User: What is the target, and where does the nanobody sit on it?

Target: MFHLLIEQEQVDKINSFDEKSRRITKEKLLSLRENPYPGKRGDKEKLCLKDGYVLYRLHIGRTWTAFYRIYDEDKAVKILDVMPIEQAHKKYGHFRSFSE

Starting nanobody: EVQLVESGGGLVQPGGSLRLSCAASGFTVSRNSIAWFRQAPGKEREGVSGILGGGLFTYYADSVKGRFTISSDNAKNTVYLQMNSLRPEDTAVYYCARSDLLLINSLYEEFYDYWGKGTLVTVSS

Structure prediction before any mutation:
Amino acid sequence: MFHLLIEQEQVDKINSFDEKSRRITKEKLLSLRENPYPGKRGDKEKLCLKDGYVLYRLHIGRTWTAFYRIYDEDKAVKILDVMPIEQAHKKYGHFRSFSE
Amino acid sequence: EVQLVESGGGLVQPGGSLRLSCAASGFTVSRNSIAWFRQAPGKEREGVSGILGGGLFTYYADSVKGRFTISSDNAKNTVYLQMNSLRPEDTAVYYCARSDLLLINSLYEEFYDYWGKGTLVTVSS
Repeated sequence: MFHLLIEQEQVDKINSFDEKSRRITKEKLLSLRENPYPGKRGDKEKLCLKDGYVLYRLHIGRTWTAFYRIYDEDKAVKILDVMPIEQAHKKYGHFRSFSE
Repeated sequence: EVQLVESGGGLVQPGGSLRLSCAASGFTVSRNSIAWFRQAPGKEREGVSGILGGGLFTYYADSVKGRFTISSDNAKNTVYLQMNSLRPEDTAVYYCARSDLLLINSLYEEFYDYWGKGTLVTVSS
């Protein structure tokens, strides 16, 4: 199983969700410990950005999207960002560079 | 200045219950990963249960699922382990530990950087 890590900002954000959104988000994020890679369910996607940066996206119900990285050597997944689908589409929907 | 103080250990009969407390100072439990570990005589220390985000995430070793419940009282800066349906194999010294890594599901003890002194739980008839 994978070790799941999360950023503090996302913990605070999830704690602020309504009860239903919080429950669904927790269940979906926990599923990443068994298999974080895209498969037949269609709820996970690999994003290959312009500079070779790899990011993964998990759909959470109809409302939320989580972005994460896989550190396969360490058997770890780090959850970087959880946001509404419309915001995720705006930020990552065109595979625009966000290199820093 | 960081302190973790466990309490609530004791002698209990099989099938009984105990509630362990981990009082924290020097940091906020709701912004850290807190976990319980245990070590039986002659055994390696093993993870029991973990909590993150003041209860946002909780997780359990398979051996204690359904019998133990981890929780927190953020106002008291304290984490609890409610242990029900206790068995002789639950006999161990129980330790409370902290990580400033935000761990959703990991009981890998090298991730935990500060440890209490432990409280003894004995399950015997």

Advisor: The target is a RelE/ParE family toxin from a type II toxin-antitoxin system. The site comprises its N-terminal strand, around His3 to Glu7, and helical residues from Gln8 to Arg33. Binder CDR3 runs along the strand, while CDR1 and CDR2 meet the helices. Numbering is sequential along each chain, not by an antibody scheme. All structures and changes in binding here are predicted rather than measured.

User: Is the binder variant R31E+F57W+I104L likely to gain or lose affinity?

Advisor: Likely to lose it, and no reliable pose emerges. Originally, binder Arg31 in CDR1 forms a salt bridge with target Asp12, Phe57 in CDR2 rests on target Lys26 and Leu30, and Ile104 in CDR3 contacts target Leu4, Ile6 and Leu30. Glutamate could repel Asp12 and tryptophan could crowd the helix, but the effects cannot be separated.

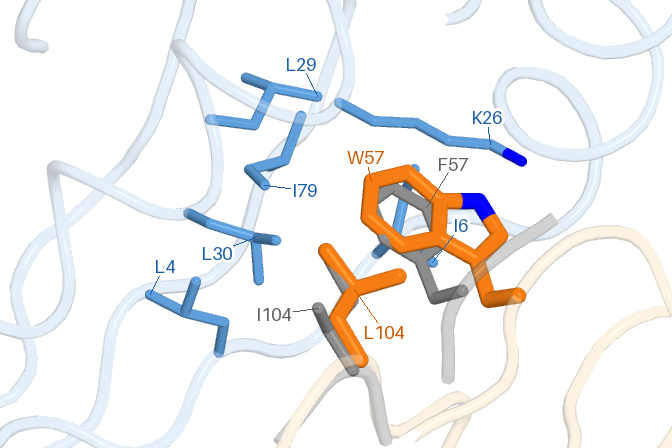
Binder I104L and F57W near target Leu4, Ile6, Lys26 and Leu30, with old side chains gray, new ones orange and target residues blue. Here and below, any dashes link polar atoms that lie close in one sampled model; the text goes by what most predictions agree on, which may be fewer bonds.

User: Is L56K+N105L a weaker or stronger partner?

Advisor: Weaker, the prediction suggests, with its placement uncertain. Binder Leu56 in CDR2 nestles among target Val11, Ile14, Asn15, Arg22 and Lys26, where another positive charge may be unwelcome. Binder Asn105 in CDR3 hydrogen-bonds to the backbone of target Phe2 and Leu4, which a leucine side chain cannot do.

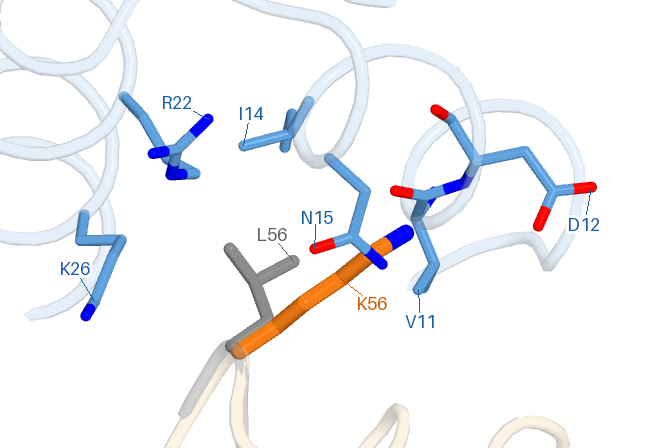
L56K, laid onto the earlier pose, near target Val11, Ile14, Arg22 and Lys26.

User: What does F57G do to affinity?

Advisor: It is predicted to reduce it, leaving no dependable pose. Glycine removes the ring lying against target Lys26 and Leu30 and makes the loop more flexible, so that ring probably helps seat CDR2.

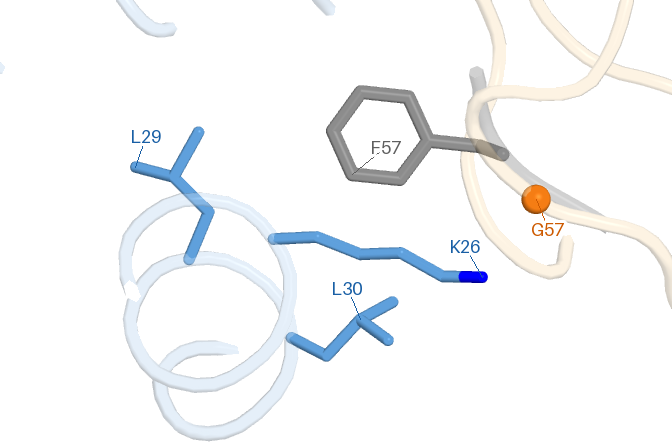
F57G beside target Lys26, Leu29 and Leu30.

User: What happens when L102V+I104L is introduced?

Advisor: Predicted affinity holds about steady, so the starting design remains the incumbent, the best so far. These CDR3 positions keep their backbone hydrogen bonds to target Ile6 and Leu4, respectively. Binder Val102 gives up target Glu7, while Leu104 adds target Leu5. Similar hydrophobic side chains seem tolerated while the strand pairing survives.

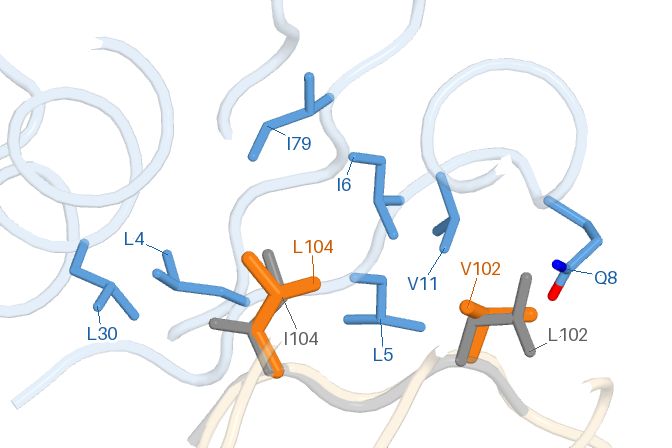
I104L and L102V along target Leu4, Leu5, Ile6 and Gln8.

User: Is L52F+G53L+N105D expected to increase affinity?

Advisor: No, a large decrease is expected, with no trustworthy pose. In CDR2, binder Leu52 only grazes target Ile6 and Val11, and Gly53 makes a backbone hydrogen bond to target Asn15. Added bulk may displace this loop, and Asp105 lacks asparagine's side-chain hydrogen-bond donor.

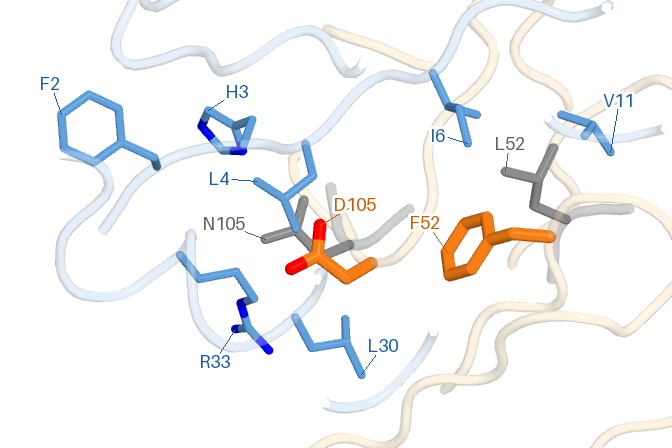
N105D and L52F with target Phe2, Leu4, Ile6 and Val11.

User: Tighter or looser after R31K+F57A+L103G?

Advisor: Much looser in the model, which cannot place it with confidence. Lysine keeps the charge facing target Asp12, but the other substitutions strip side chains that meet target Lys26 and Leu30 from CDR2, and Leu5 from CDR3. Lost hydrophobic contact is a plausible cause.

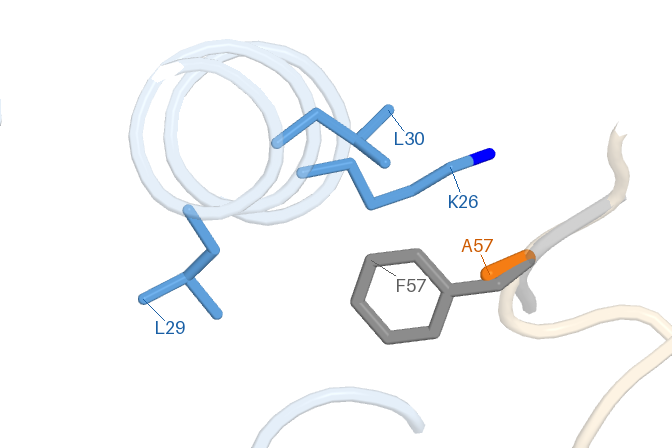
F57A, superimposed on the earlier pose, beside target Lys26 and Leu30.

User: Is L56N+L102W likely to gain or lose affinity?

Advisor: Likely to lose a great deal, and the pose is unresolved. Asparagine puts a small polar group where binder Leu56 covers target Val11 and Ile14. Tryptophan may also be bulky for the place of binder Leu102, against target Ile6, Glu7 and Gln8.

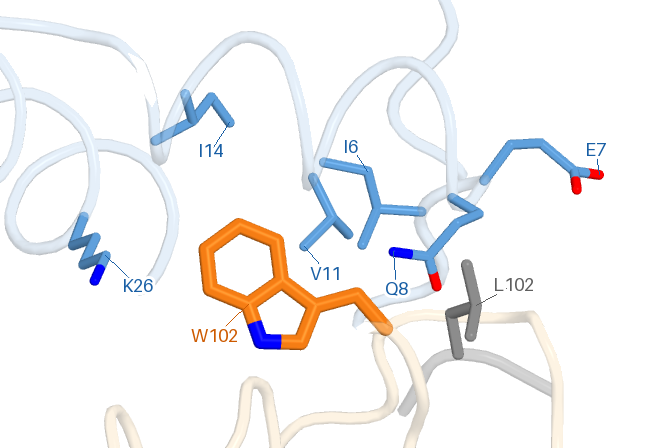
L102W near target Ile6, Glu7, Gln8 and Val11.

User: Is L101K a weaker or stronger partner?

Advisor: Stronger, by prediction, and it becomes the incumbent. This CDR3 position touches target Leu5 before and after, which lysine's long aliphatic stem allows. No salt bridge appears, so the contacts do not explain the gain.

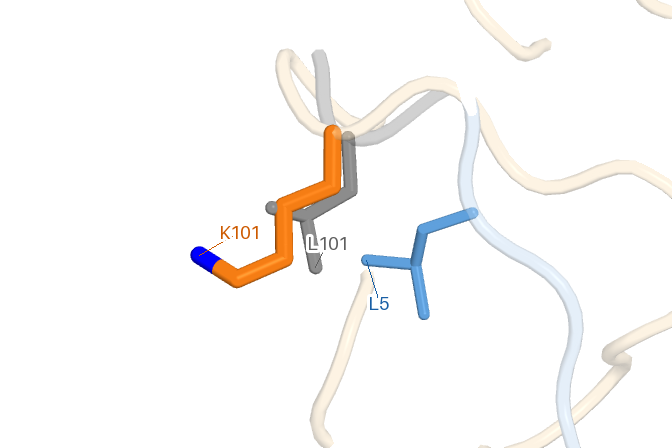
L101K next to target Leu5.

User: What does R31I+L56V do to affinity?

Advisor: It sharply reduces predicted affinity. Binder Ile31 still touches target Gln8 but loses the Asp12 salt bridge. Val56 keeps its backbone bond to target Lys26, yet no longer reaches Ile14 or Arg22. Binder Gly53 also loses its bond to target Asn15, though Phe57 picks up target Ile6. Both charge pairing and side-chain reach may matter.

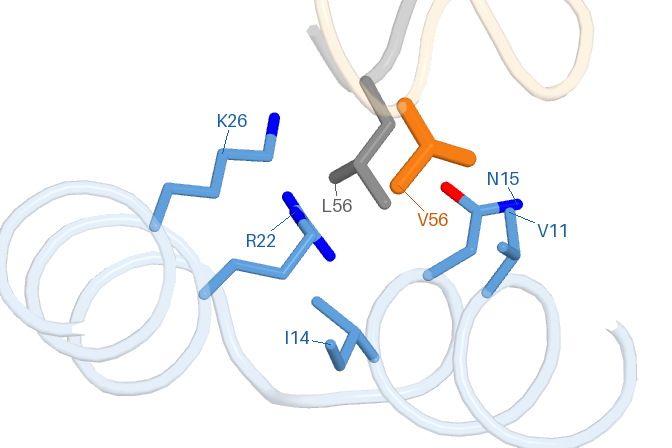
L56V among target Val11, Ile14, Asn15, Arg22 and Lys26.

User: What happens with N105D alone?

Advisor: Computed affinity falls. Binder residue 105 trades its hydrogen bonds to the backbone of target Phe2 and Leu4 for a salt bridge with target Arg33. The charge pair apparently cannot make up for the amide's hold on the strand.

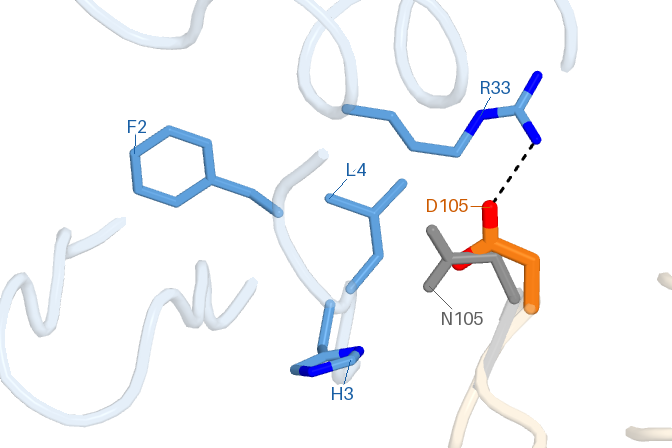
N105D with target Phe2, Leu4 and Arg33.

User: Is S33T+F111L+Y112W expected to increase affinity?

Advisor: No, a decrease is expected. Binder positions 33 in CDR1 and 112 in CDR3 have no lasting target contact either way, while Leu111 loses the touch Phe111 has on target His3. Binder Leu102 gains target Val11, but Leu56, Lys101 and Ile104 slip from target Lys26, Leu5 and Ile6, respectively, suggesting a shifted fit.

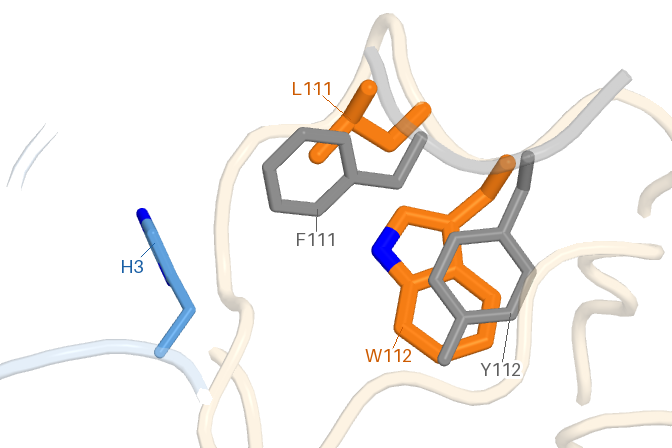
F111L and Y112W with target His3.

User: Tighter or looser after Y108E?

Advisor: Neither, really, in the prediction, so the incumbent stays. This CDR3 position leans on target His3 as either tyrosine or glutamate, so the ring seems dispensable.

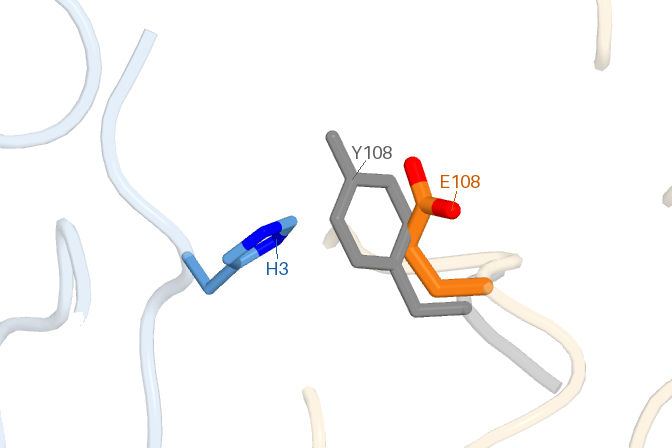
Y108E beside target His3.

User: Is I104M+Y108E+F111L likely to gain or lose affinity?

Advisor: Likely to gain, and all three substitutions join Lys101 in the incumbent. Binder Met104 keeps the backbone pairing and the contacts with target Leu4, Ile6 and Leu30, and also reaches Leu29. Binder Glu108 and Leu111 both touch target His3. A longer, flexible side chain may fill the hydrophobic patch better, though methionine's contribution is not isolated.

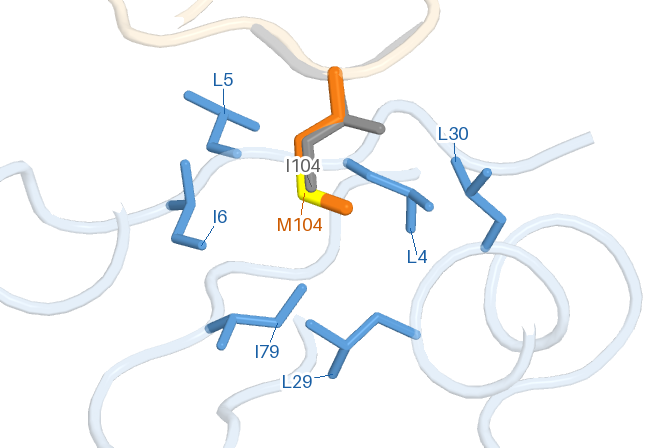
I104M among target Leu4, Ile6, Leu29 and Leu30.

User: Is G53R+F57V+N105T a weaker or stronger partner?

Advisor: Far weaker, it appears from the model, with no convincing pose. Arginine may crowd the binder's approach to target Asn15, valine offers target Leu30 less surface, and threonine probably cannot reproduce asparagine's bonds to the strand.

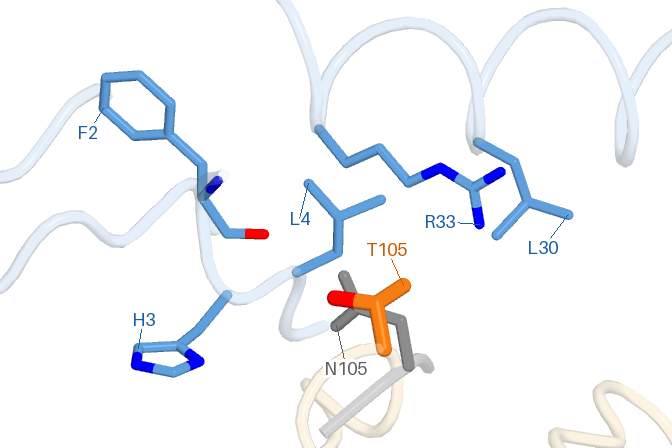
N105T, overlaid on the earlier pose, near target Phe2, His3 and Leu4.

User: What does E110S+D113Q do to affinity?

Advisor: It raises predicted affinity, and both are carried forward. Neither CDR3 position holds a target contact before or after, so contacts offer no explanation. Removing negative charge might alter the loop's shape or its electrostatics.

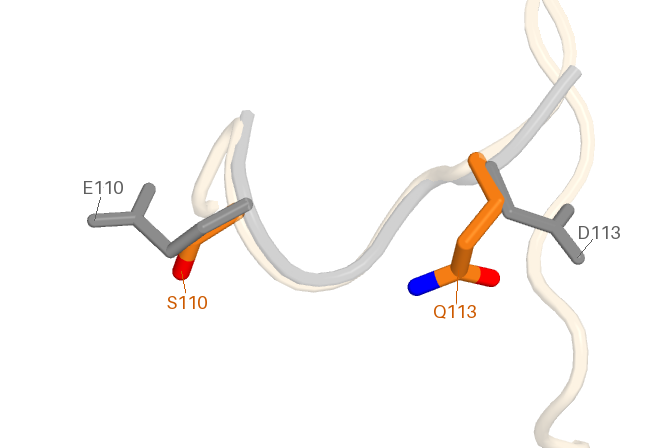
E110S and D113Q, with no target residue near enough to draw.

User: What happens when F57L is introduced?

Advisor: Modelled affinity falls. Binder Leu57 keeps target Lys26 but loses Leu30. Nearby, binder Gly53 lets go of target Asn15, and Leu56 of target Ile14. Hydrophobicity alone seems insufficient: the phenyl ring may position the whole loop.

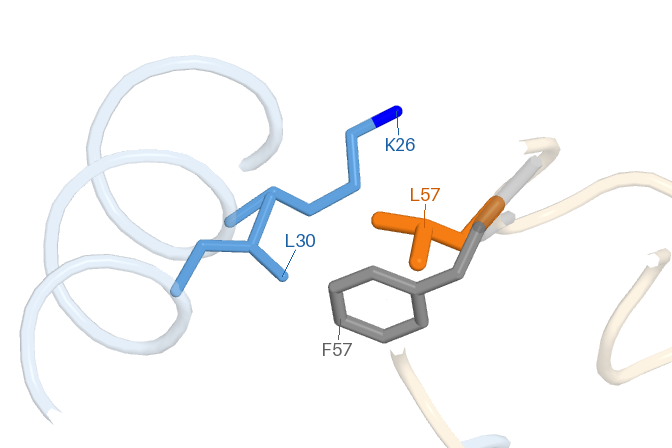
F57L against target Lys26 and Leu30.

User: Is L56I+L102W+N105S expected to increase affinity?

Advisor: No, a steep decrease is expected. Binder Ile56, like valine, misses target Ile14 and Arg22, and Ser105 leaves the strand for target Arg33. Trp102 keeps its backbone pairing and adds target Val11, so it can be accommodated. However, binder Gly53 loses target Asn15, and Phe57 moves from target Leu30 to Ile6. These losses probably outweigh the extra contact.

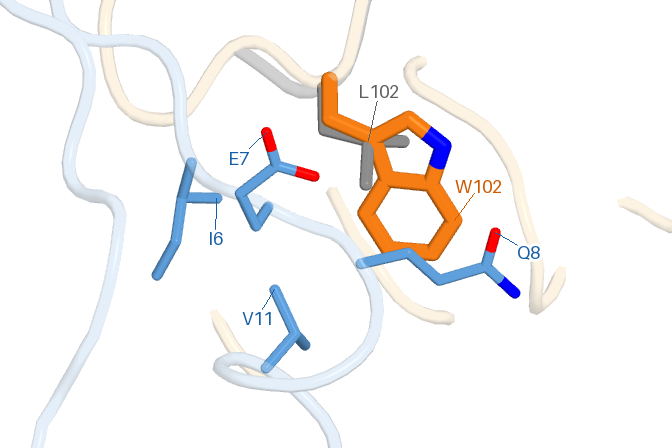
L102W beside target Ile6, Gln8 and Val11.

User: Tighter or looser after S33T+G54N+Y112W?

Advisor: Tighter, as computed, making this the incumbent. None of these binder positions, including 54 in CDR2, steadily touches the target before or after, though binder Leu102 regains target Glu7. The effect is presumably indirect. S33T and Y112W also appear in an earlier losing variant, so their value may depend on context.

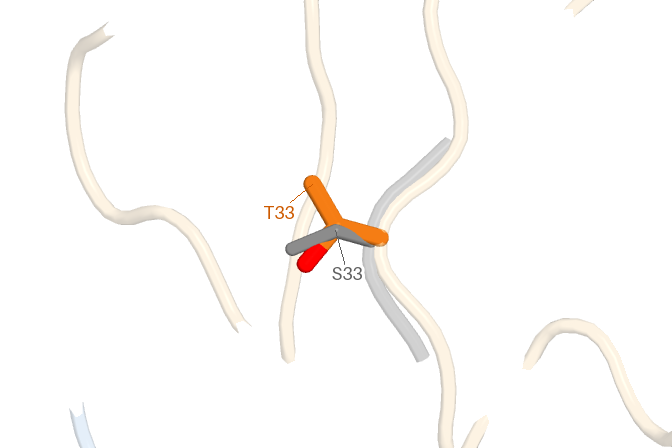
S33T, with no target residue close enough to show.

User: Which design is best overall?

Advisor: That last variant, carrying S33T+G54N+L101K+I104M+Y108E+E110S+F111L+Y112W+D113Q. It is predicted to bind far better than the start, with a confidently modelled interface.

Final nanobody: EVQLVESGGGLVQPGGSLRLSCAASGFTVSRNTIAWFRQAPGKEREGVSGILGNGLFTYYADSVKGRFTISSDNAKNTVYLQMNSLRPEDTAVYYCARSDKLLMNSLEESLWQYWGKGTLVTVSS

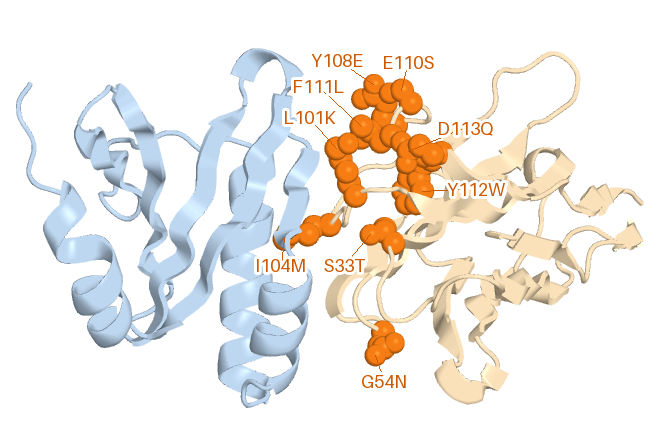
The final complex, with the target pale blue, the binder pale orange and side chains that differ from the start as orange spheres.

User: What does this target want from a binder?

Advisor: The predictions favor a CDR3 paired with the target's strand, through the backbones of binder residues 102 and 104. Both suit hydrophobic side chains, with Met104 reaching target Leu29 and Leu30. Binder Asn105 supplies an amide for the backbone of target Phe2 and Leu4. Binder Lys101 and Leu103 cover target Leu5, while Ser106 and Glu108 hydrogen-bond to target His3.

On the helices, they favor binder Phe57 against target Lys26 and Leu30, and Leu56 reaching target Val11, Ile14 and Arg22. Keeping binder Gly53 beside target Asn15 and Arg31 opposite target Asp12 also looks prudent.

They disfavor shrinking Phe57 or turning Asn105 into aspartate, each unfavorable on its own. With less certainty, since these come only in combinations, avoid polar or beta-branched residues at binder position 56, bulk at 53 and tryptophan at 102.